Researcher: The target is the arginine repressor from Bacilli.
Target sequence: MKKSERLDLIKKIVLSHDIETQHELLALLKEQGLELTQATISRDMNEIGIVKIPSGSGPYIYGLSQDSGKKITQRPLSIRSSILSISEKNQGLKQHLYLKVVPGNAMVMKRYLYTDFAERIFGVIEDDDSILLLAKTEADADYIRDEVSRWVTNKSS
Starting binder, a 65-residue minibinder: SNERRKKREEEIIKILKFFLEDYKKLPKDDKELLFERFKFVLKKARGNKEAKELFKEMMKLKKKQ

This is the structural model for those sequences.
């Protein structure tokens, strides 16, 4: 099976099922006759842009980023909802932004932040559920904070 | 790969050095927050010898206050 055909099948399954774990995804793919290693499925999911999104009152499930390559402000609300909180501006740590994100989504969110703000970023360190972003200057940090803060505020309803 | 890991660790070291210089200049409350952020970054470079030396230097600075 060609790589493109494999990725298309993964997309179709994610769009048609409420999938909570990588193990569940592998099981569904096996039912379609496709057995993948965890390393392969992890790379494929990252390439497709699969993220975890809330499922209303249920658990987080896999979904697609439909706006891959677009600015964060042009992406669906479900992608922007991955940012759970942003640190308040600190008088001494003026270049720091500390973000909490939906567990498992930090790497994808890091990529989106670089897409929008690369020239303003000194460095980014991520964990599973958090991102530490260091801007090049105080002004760069203020700009990024202003942009990102609107996403956290808007999802509160 | 070893090159991706080395490049990533170099970025982490760059950030740790930046924090160490800022720590020297900060008021006490901001130093505590910076130390929390330093530890967050440090755990991404476990086993790196230069990161361990930067941690020792940070602990010396923390003892002065």
């Amino acid at each position: 099976m060609k790589k493109s055909e494999r990725l298309d099948l993964i997309k179709k399954i994610v769009l048609s099922h409420d999938i909570e774990t990588q193990h569940e995804l592998l099981a569904l793919l096996k039912e379609q006759g496709l057995e993948l290693t965890q390393a392969t499925i992890s790379r494929d999911m990252n390439e497709i842009g699969i993220v975890k999104i809330p499922s209303g009152s249920g658990p987080y499930i896999y979904g697609l980023s439909q706006d891959s390559g677009k600015k964060i402000t042009q992406r669906p609300l479900s992608i922007r909802s991955s940012i759970l909180s942003i640190s308040e501006k600190n008088q001494g740590l003026k270049q720091h932004l500390y973000l909490k994100v939906v567990p498992g989504n930090a790497m994808v969110m890091k990529r989106y932040l670089y897409t929008d703000f690369a020239e303003r970023i000194f460095g980014v360190i991520e964990d599973d559920d958090s991102i530490l972003l260091l801007a090049k200057t105080e002004a760069d940090a203020d700009y990024i904070r202003d942009e990102v803060s609107r996403w956290v505020t808007n999802k509160s309803s | 790969s070893n090159e991706r890991r080395k490049k990533r660790e170099e970025e982490i070291i760059k950030i740790l050095k930046f924090f160490l210089e800022d720590y020297k200049k900060l008021p006490k409350d901001d130093k505590e927050l910076l130390f929390e952020r330093f530890k967050f970054v440090l755990k991404k470079a476990r086993g790196n010898k230069e990161a361990k030396e930067l941690f020792k230097e940070m602990m010396k600075l923390k003892k002065k206050q």
What is the site like?

Modeller: It centres on the target's strands, with hydrophobic F122, I125, L132 and L134 alongside polar H96 and E126. Loops contribute N90, G92, L93 and D127, and helical K110 and Y114 also belong to the site. All structures and outcomes here are computed, not measured.

Researcher: Is the binder variant with K14Y, D30N and L33G expected to keep, gain or lose binding?

Modeller: It is predicted to lose a great deal. Y14 on helix 1 still meets target F122, and N30 on helix 2 keeps the hydrogen bond to target N90. But G33 hardly reaches target L93, and binder L26 loses it too. Lost hydrophobic cover is a plausible cause, though no swap is isolated.

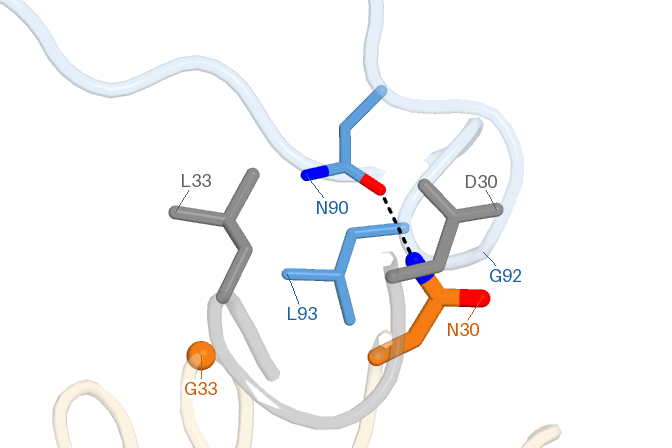
D30N and L33G near target N90, G92 and L93, with old side chains gray, new ones orange and target residues blue. Each close-up shows one of several predicted models, with close polar atoms joined by dashes; the discussion ignores those that don't recur across predictions.

Researcher: Does F19Y weaken or strengthen the grip?

Modeller: It weakens the predicted grip greatly. F19 on helix 1 lies against target H96, L132 and L134. Tyrosine hydrogen-bonds to H96 but leaves both leucines, suggesting that its hydroxyl is a poor fit for this greasy patch.

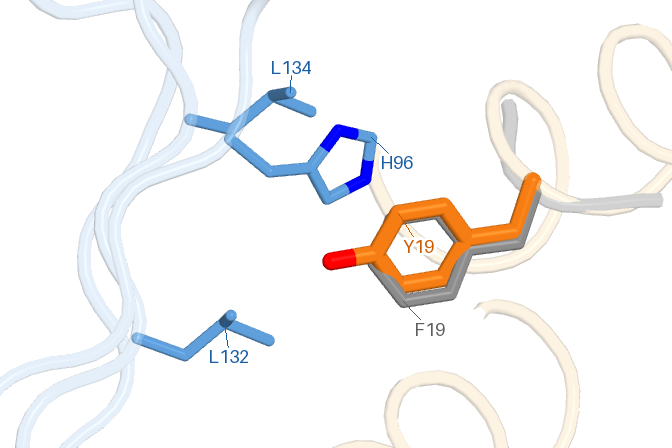
F19Y with target H96, L132 and L134.

Researcher: If R37H were made, would binding suffer?

Modeller: No, it is expected to hold steady. On helix 2, histidine keeps arginine's hydrogen bond to target H96 and its contact with L132, giving up Y98. Arginine's length seems dispensable, but the starting design stays.

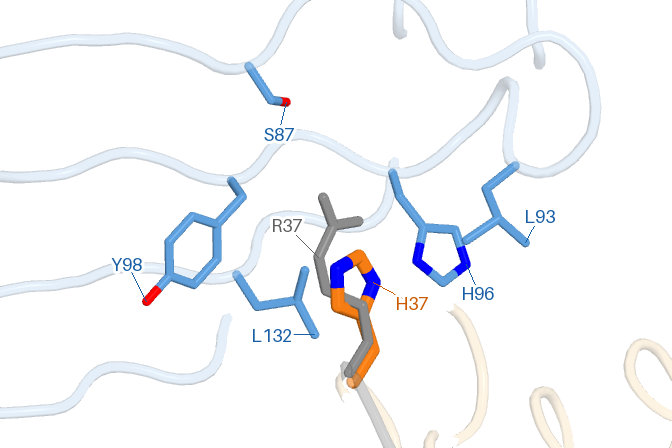
R37H with target H96, Y98 and L132.

Researcher: Does R37E make a better or a worse binder?

Modeller: A worse one, by prediction. Glutamate reaches the same target residues as histidine, so the contacts don't explain the difference. Its negative charge may be unwelcome here.

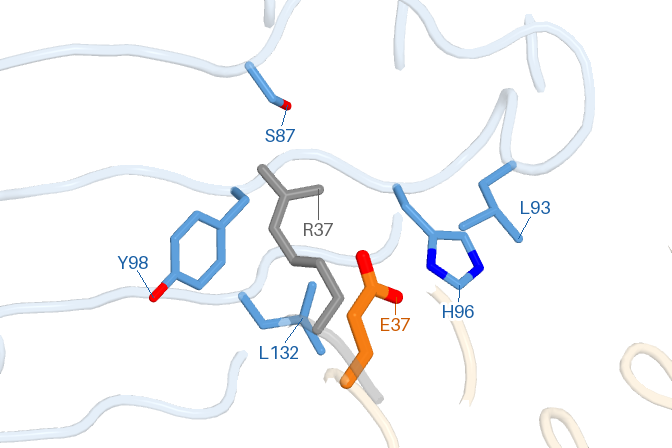
R37E with target H96, Y98 and L132.

Researcher: With I12V and I15V, is binding kept, gained or lost?

Modeller: The prediction is a gain. On helix 1, position 12 only grazes target I125 either way, while V15 keeps I125 and trades G123 and L134 for F122. Binder F18 picks up L134, and binder R8 hydrogen-bonds to the backbone of target E126. The smaller side chains may let the helix settle differently. Both are carried forward in the best design so far.

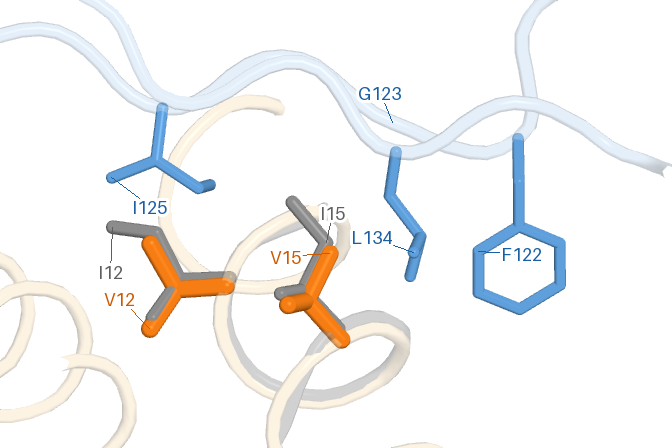
I15V and I12V with target F122, G123, I125 and L134, the old binder overlaid on the new pose.

Researcher: What do E11D, L26T and L34Y do to the grip?

Modeller: They weaken it in the model. E11 on helix 1 forms a salt bridge with target K110 and hydrogen bonds to Y114 and the V124 backbone. Aspartate, one carbon shorter, holds none of them. T26 in the loop loses target L93, while Y34 on helix 2 retains it. The lost glutamate reach is a likely contributor.

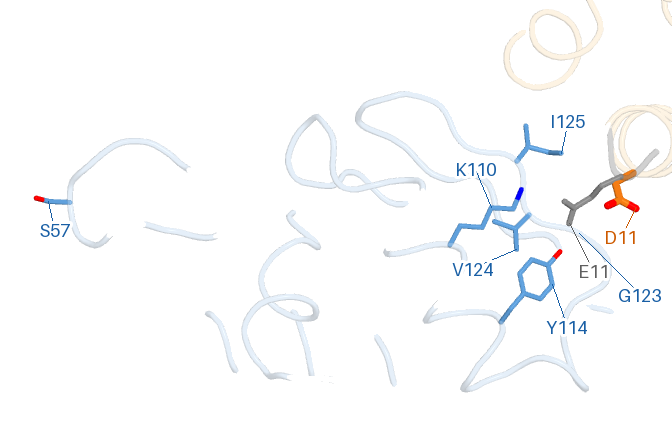
E11D with target K110, Y114, V124 and I125.

Researcher: Would binding suffer with K7E, E11D and R37E?

Modeller: Yes, predicted binding suffers badly. Position 7 on helix 1 has no lasting hold on the target before or after. D11 again falls short of glutamate's bonds. E37 still bonds to target H96, but both it and binder F19 lose L132. The damage may be shared among the swaps.

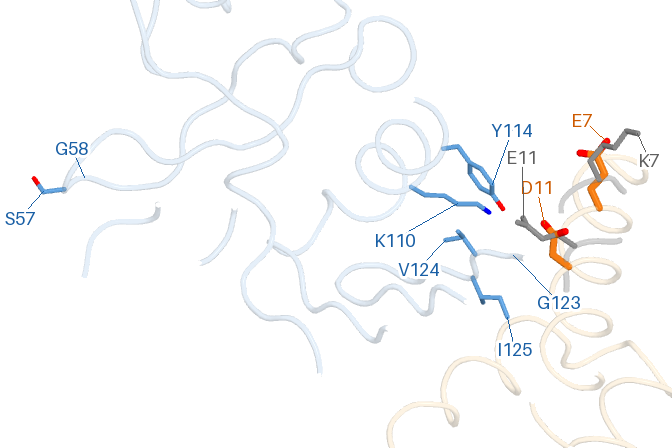
E11D and K7E with target K110, Y114 and V124.

Researcher: Is the K44L variant a better or a worse binder?

Modeller: It is predicted to be worse. K44 on helix 2 rests against target I125, hydrogen-bonds to the E126 backbone and forms a salt bridge with D127. Leucine only skims I125 and E126. A branched, nonpolar side chain seems ill suited to this partly polar edge.

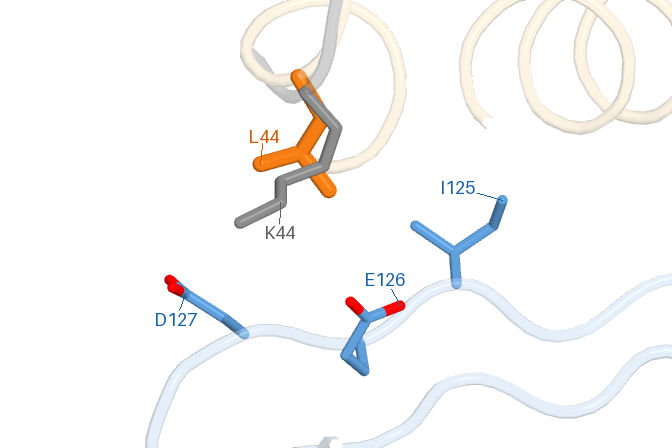
K44L with target I125, E126 and D127.

Researcher: Do D22E, L33F and R37S keep, gain or lose binding?

Modeller: A large loss is expected. Position 22 on helix 1 just brushes target L93 either way. F33 spreads from L93 onto N90 and H96, while little S37 bonds to H96 but no longer reaches L132. Ring bulk or the uncovered leucine could be responsible.

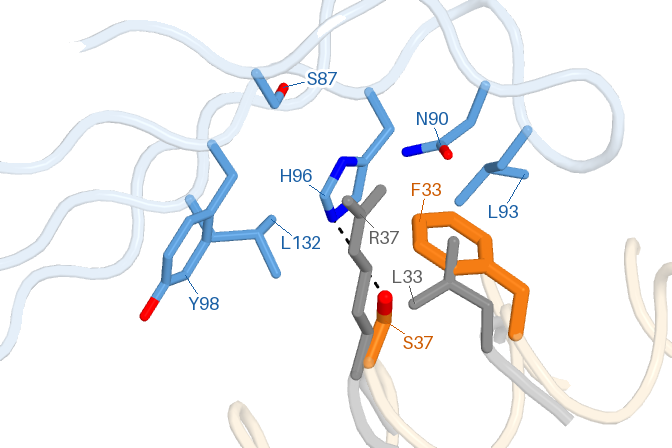
R37S and L33F with target N90, L93, H96 and L132.

Researcher: Do F18M, K43R and K44L tighten or loosen the grip?

Modeller: They loosen the modelled grip greatly. M18 on helix 1 keeps target F122 but loses L134. R43 on helix 2 preserves the salt bridge to D127, while L44 sheds lysine's polar bonds and I125 contact. Binder R37 also lets go of target H96. K44L is unfavorable alone, and the other changes may add to that.

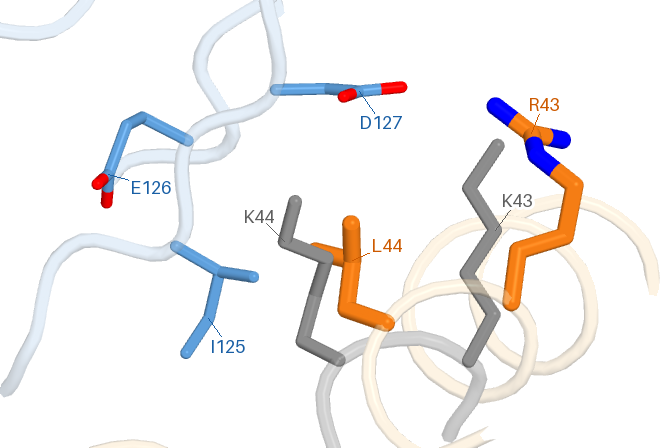
K44L and K43R with target I125, E126 and D127.

Researcher: If K44Q were made, would binding suffer?

Modeller: No, it is predicted to improve, and this becomes the best design so far. Glutamine lies along target I125, E126 and D127, and binder F40 gains E126. Positions 43 and 44 both lose their salt bridges to D127, so those appear dispensable. Unlike leucine, a slender polar side chain seems to fit this edge.

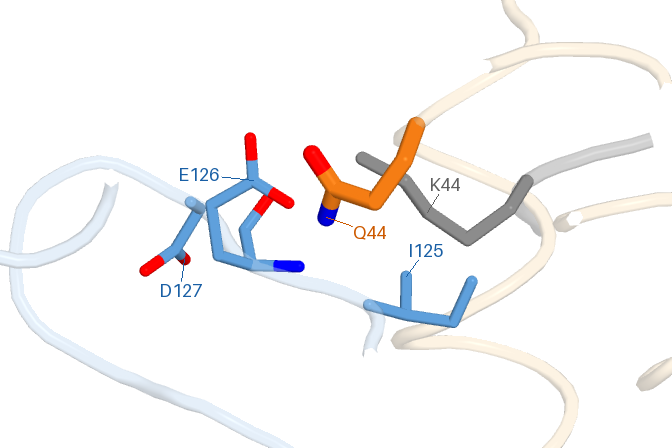
K44Q with target I125, E126 and D127.

Researcher: Does R8K give a better or a worse binder?

Modeller: Neither; predicted binding stays comparable. On helix 1, lysine reproduces arginine's salt bridge and backbone hydrogen bond with target E126, so either long, positive side chain seems to serve. R8 stays.

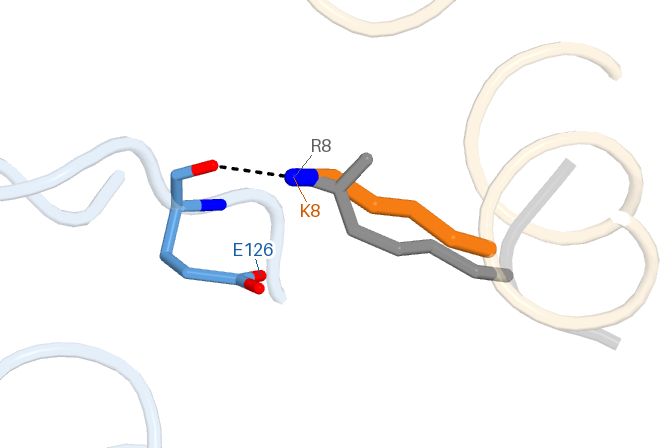
R8K with target E126.

Researcher: Is A51V expected to keep, gain or lose binding?

Modeller: To lose a lot. Position 51 on helix 3 makes no regular contact with the target as either residue, so direct contacts don't explain it. Binder V15 loses target F122 and binder F19 loses L132, amid other shifts. Perhaps valine's bulk disturbs how the binder's helices fit together.

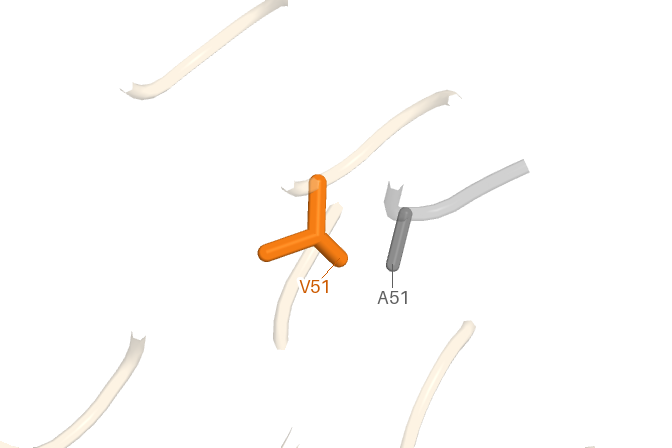
A51V, with no target residue near enough to draw.

Researcher: Do F19M, D22E and L26I weaken or strengthen the grip?

Modeller: They strengthen the predicted grip, and all are carried forward. M19 keeps target L132 but leaves H96 and L134. E22 now hydrogen-bonds to H96, where aspartate only grazed L93. I26 holds target L93, and binder D30 gains hydrogen bonds to N90 and the G92 backbone. D22E makes no such bond to H96 in the earlier variant containing F19, so methionine may be making room, though no swap can take sole credit.

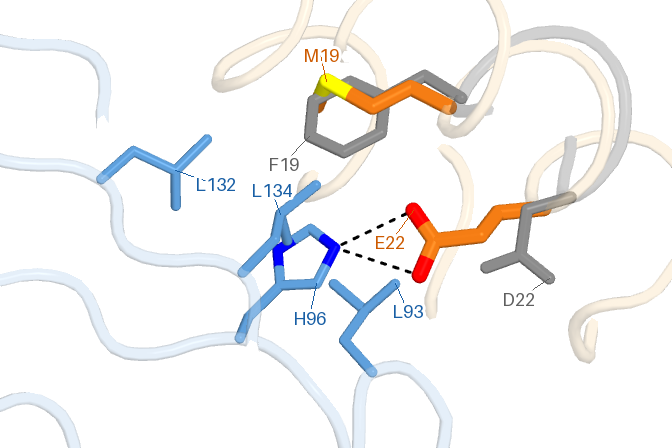
F19M and D22E with target L93, H96, L132 and L134.

Researcher: Would K14V with R37N hurt binding?

Modeller: No, it should hold steady, according to the prediction. V14 still touches target F122 but drops the hydrogen bond to its backbone. N37 keeps the H96 bond and L132 contact. Binder E11 loses its bonds to target Y114 and V124, so these seem less than essential. Neither swap is kept.

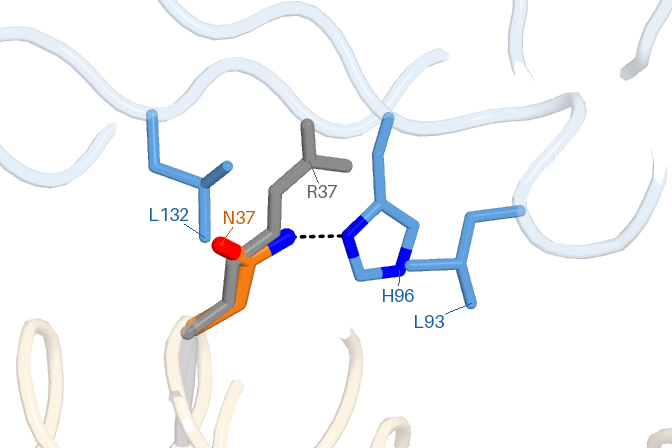
R37N with target L93, H96 and L132, the old binder overlaid on the new pose.

Researcher: Does L33M make a better or a worse binder?

Modeller: Neither; it is expected to be comparable. Methionine covers target L93 as leucine does, which suggests that a medium-sized hydrophobic side chain is enough. L33 stays.

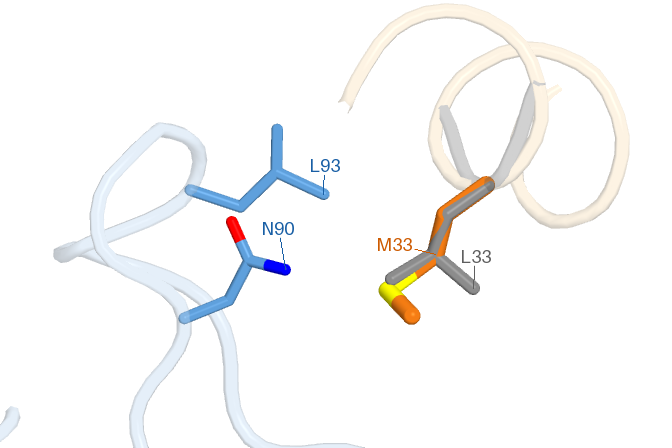
L33M with target N90 and L93, the old binder overlaid on the new pose.

Researcher: Which design is best overall?

Modeller: The one carrying I12V, I15V, F19M, D22E, L26I and K44Q. It is predicted to bind far better than the start, with a confidently modelled interface.
Final sequence: SNERRKKREEEVIKVLKFMLEEYKKIPKDDKELLFERFKFVLKQARGNKEAKELFKEMMKLKKKQ

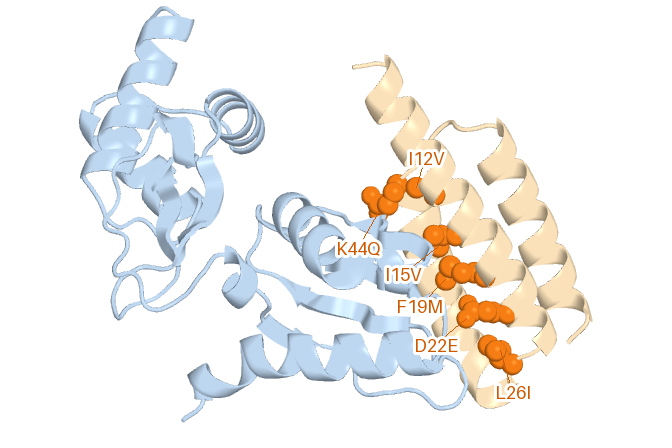
The whole final complex, with the target pale blue, the binder pale orange and side chains that differ from the start as orange spheres.

Researcher: What does this target want from a binder?

Modeller: The predictions favor hydrophobic cover for its strands, supplied by binder V15, F18, M19, F40 and V41 over target F122, I125, L132 and L134. Target L93 is covered by binder I26, L33 and L34, with methionine also acceptable at 33.

Around that core, they favor arginine or lysine at binder position 8 for target E126, glutamate at 11 for K110, and glutamine at 44 beside I125. Binder D30 bonds to the target loop at N90. Target H96 takes hydrogen bonds from binder E22, introduced alongside M19, and from position 37, where arginine, histidine or asparagine also reaches L132.

They disfavor tyrosine at binder position 19, glutamate at 37, leucine at 44 and valine at 51. Aspartate at 11, glycine or phenylalanine at 33 and serine at 37 are also suspect, though they appear only in combination with other swaps.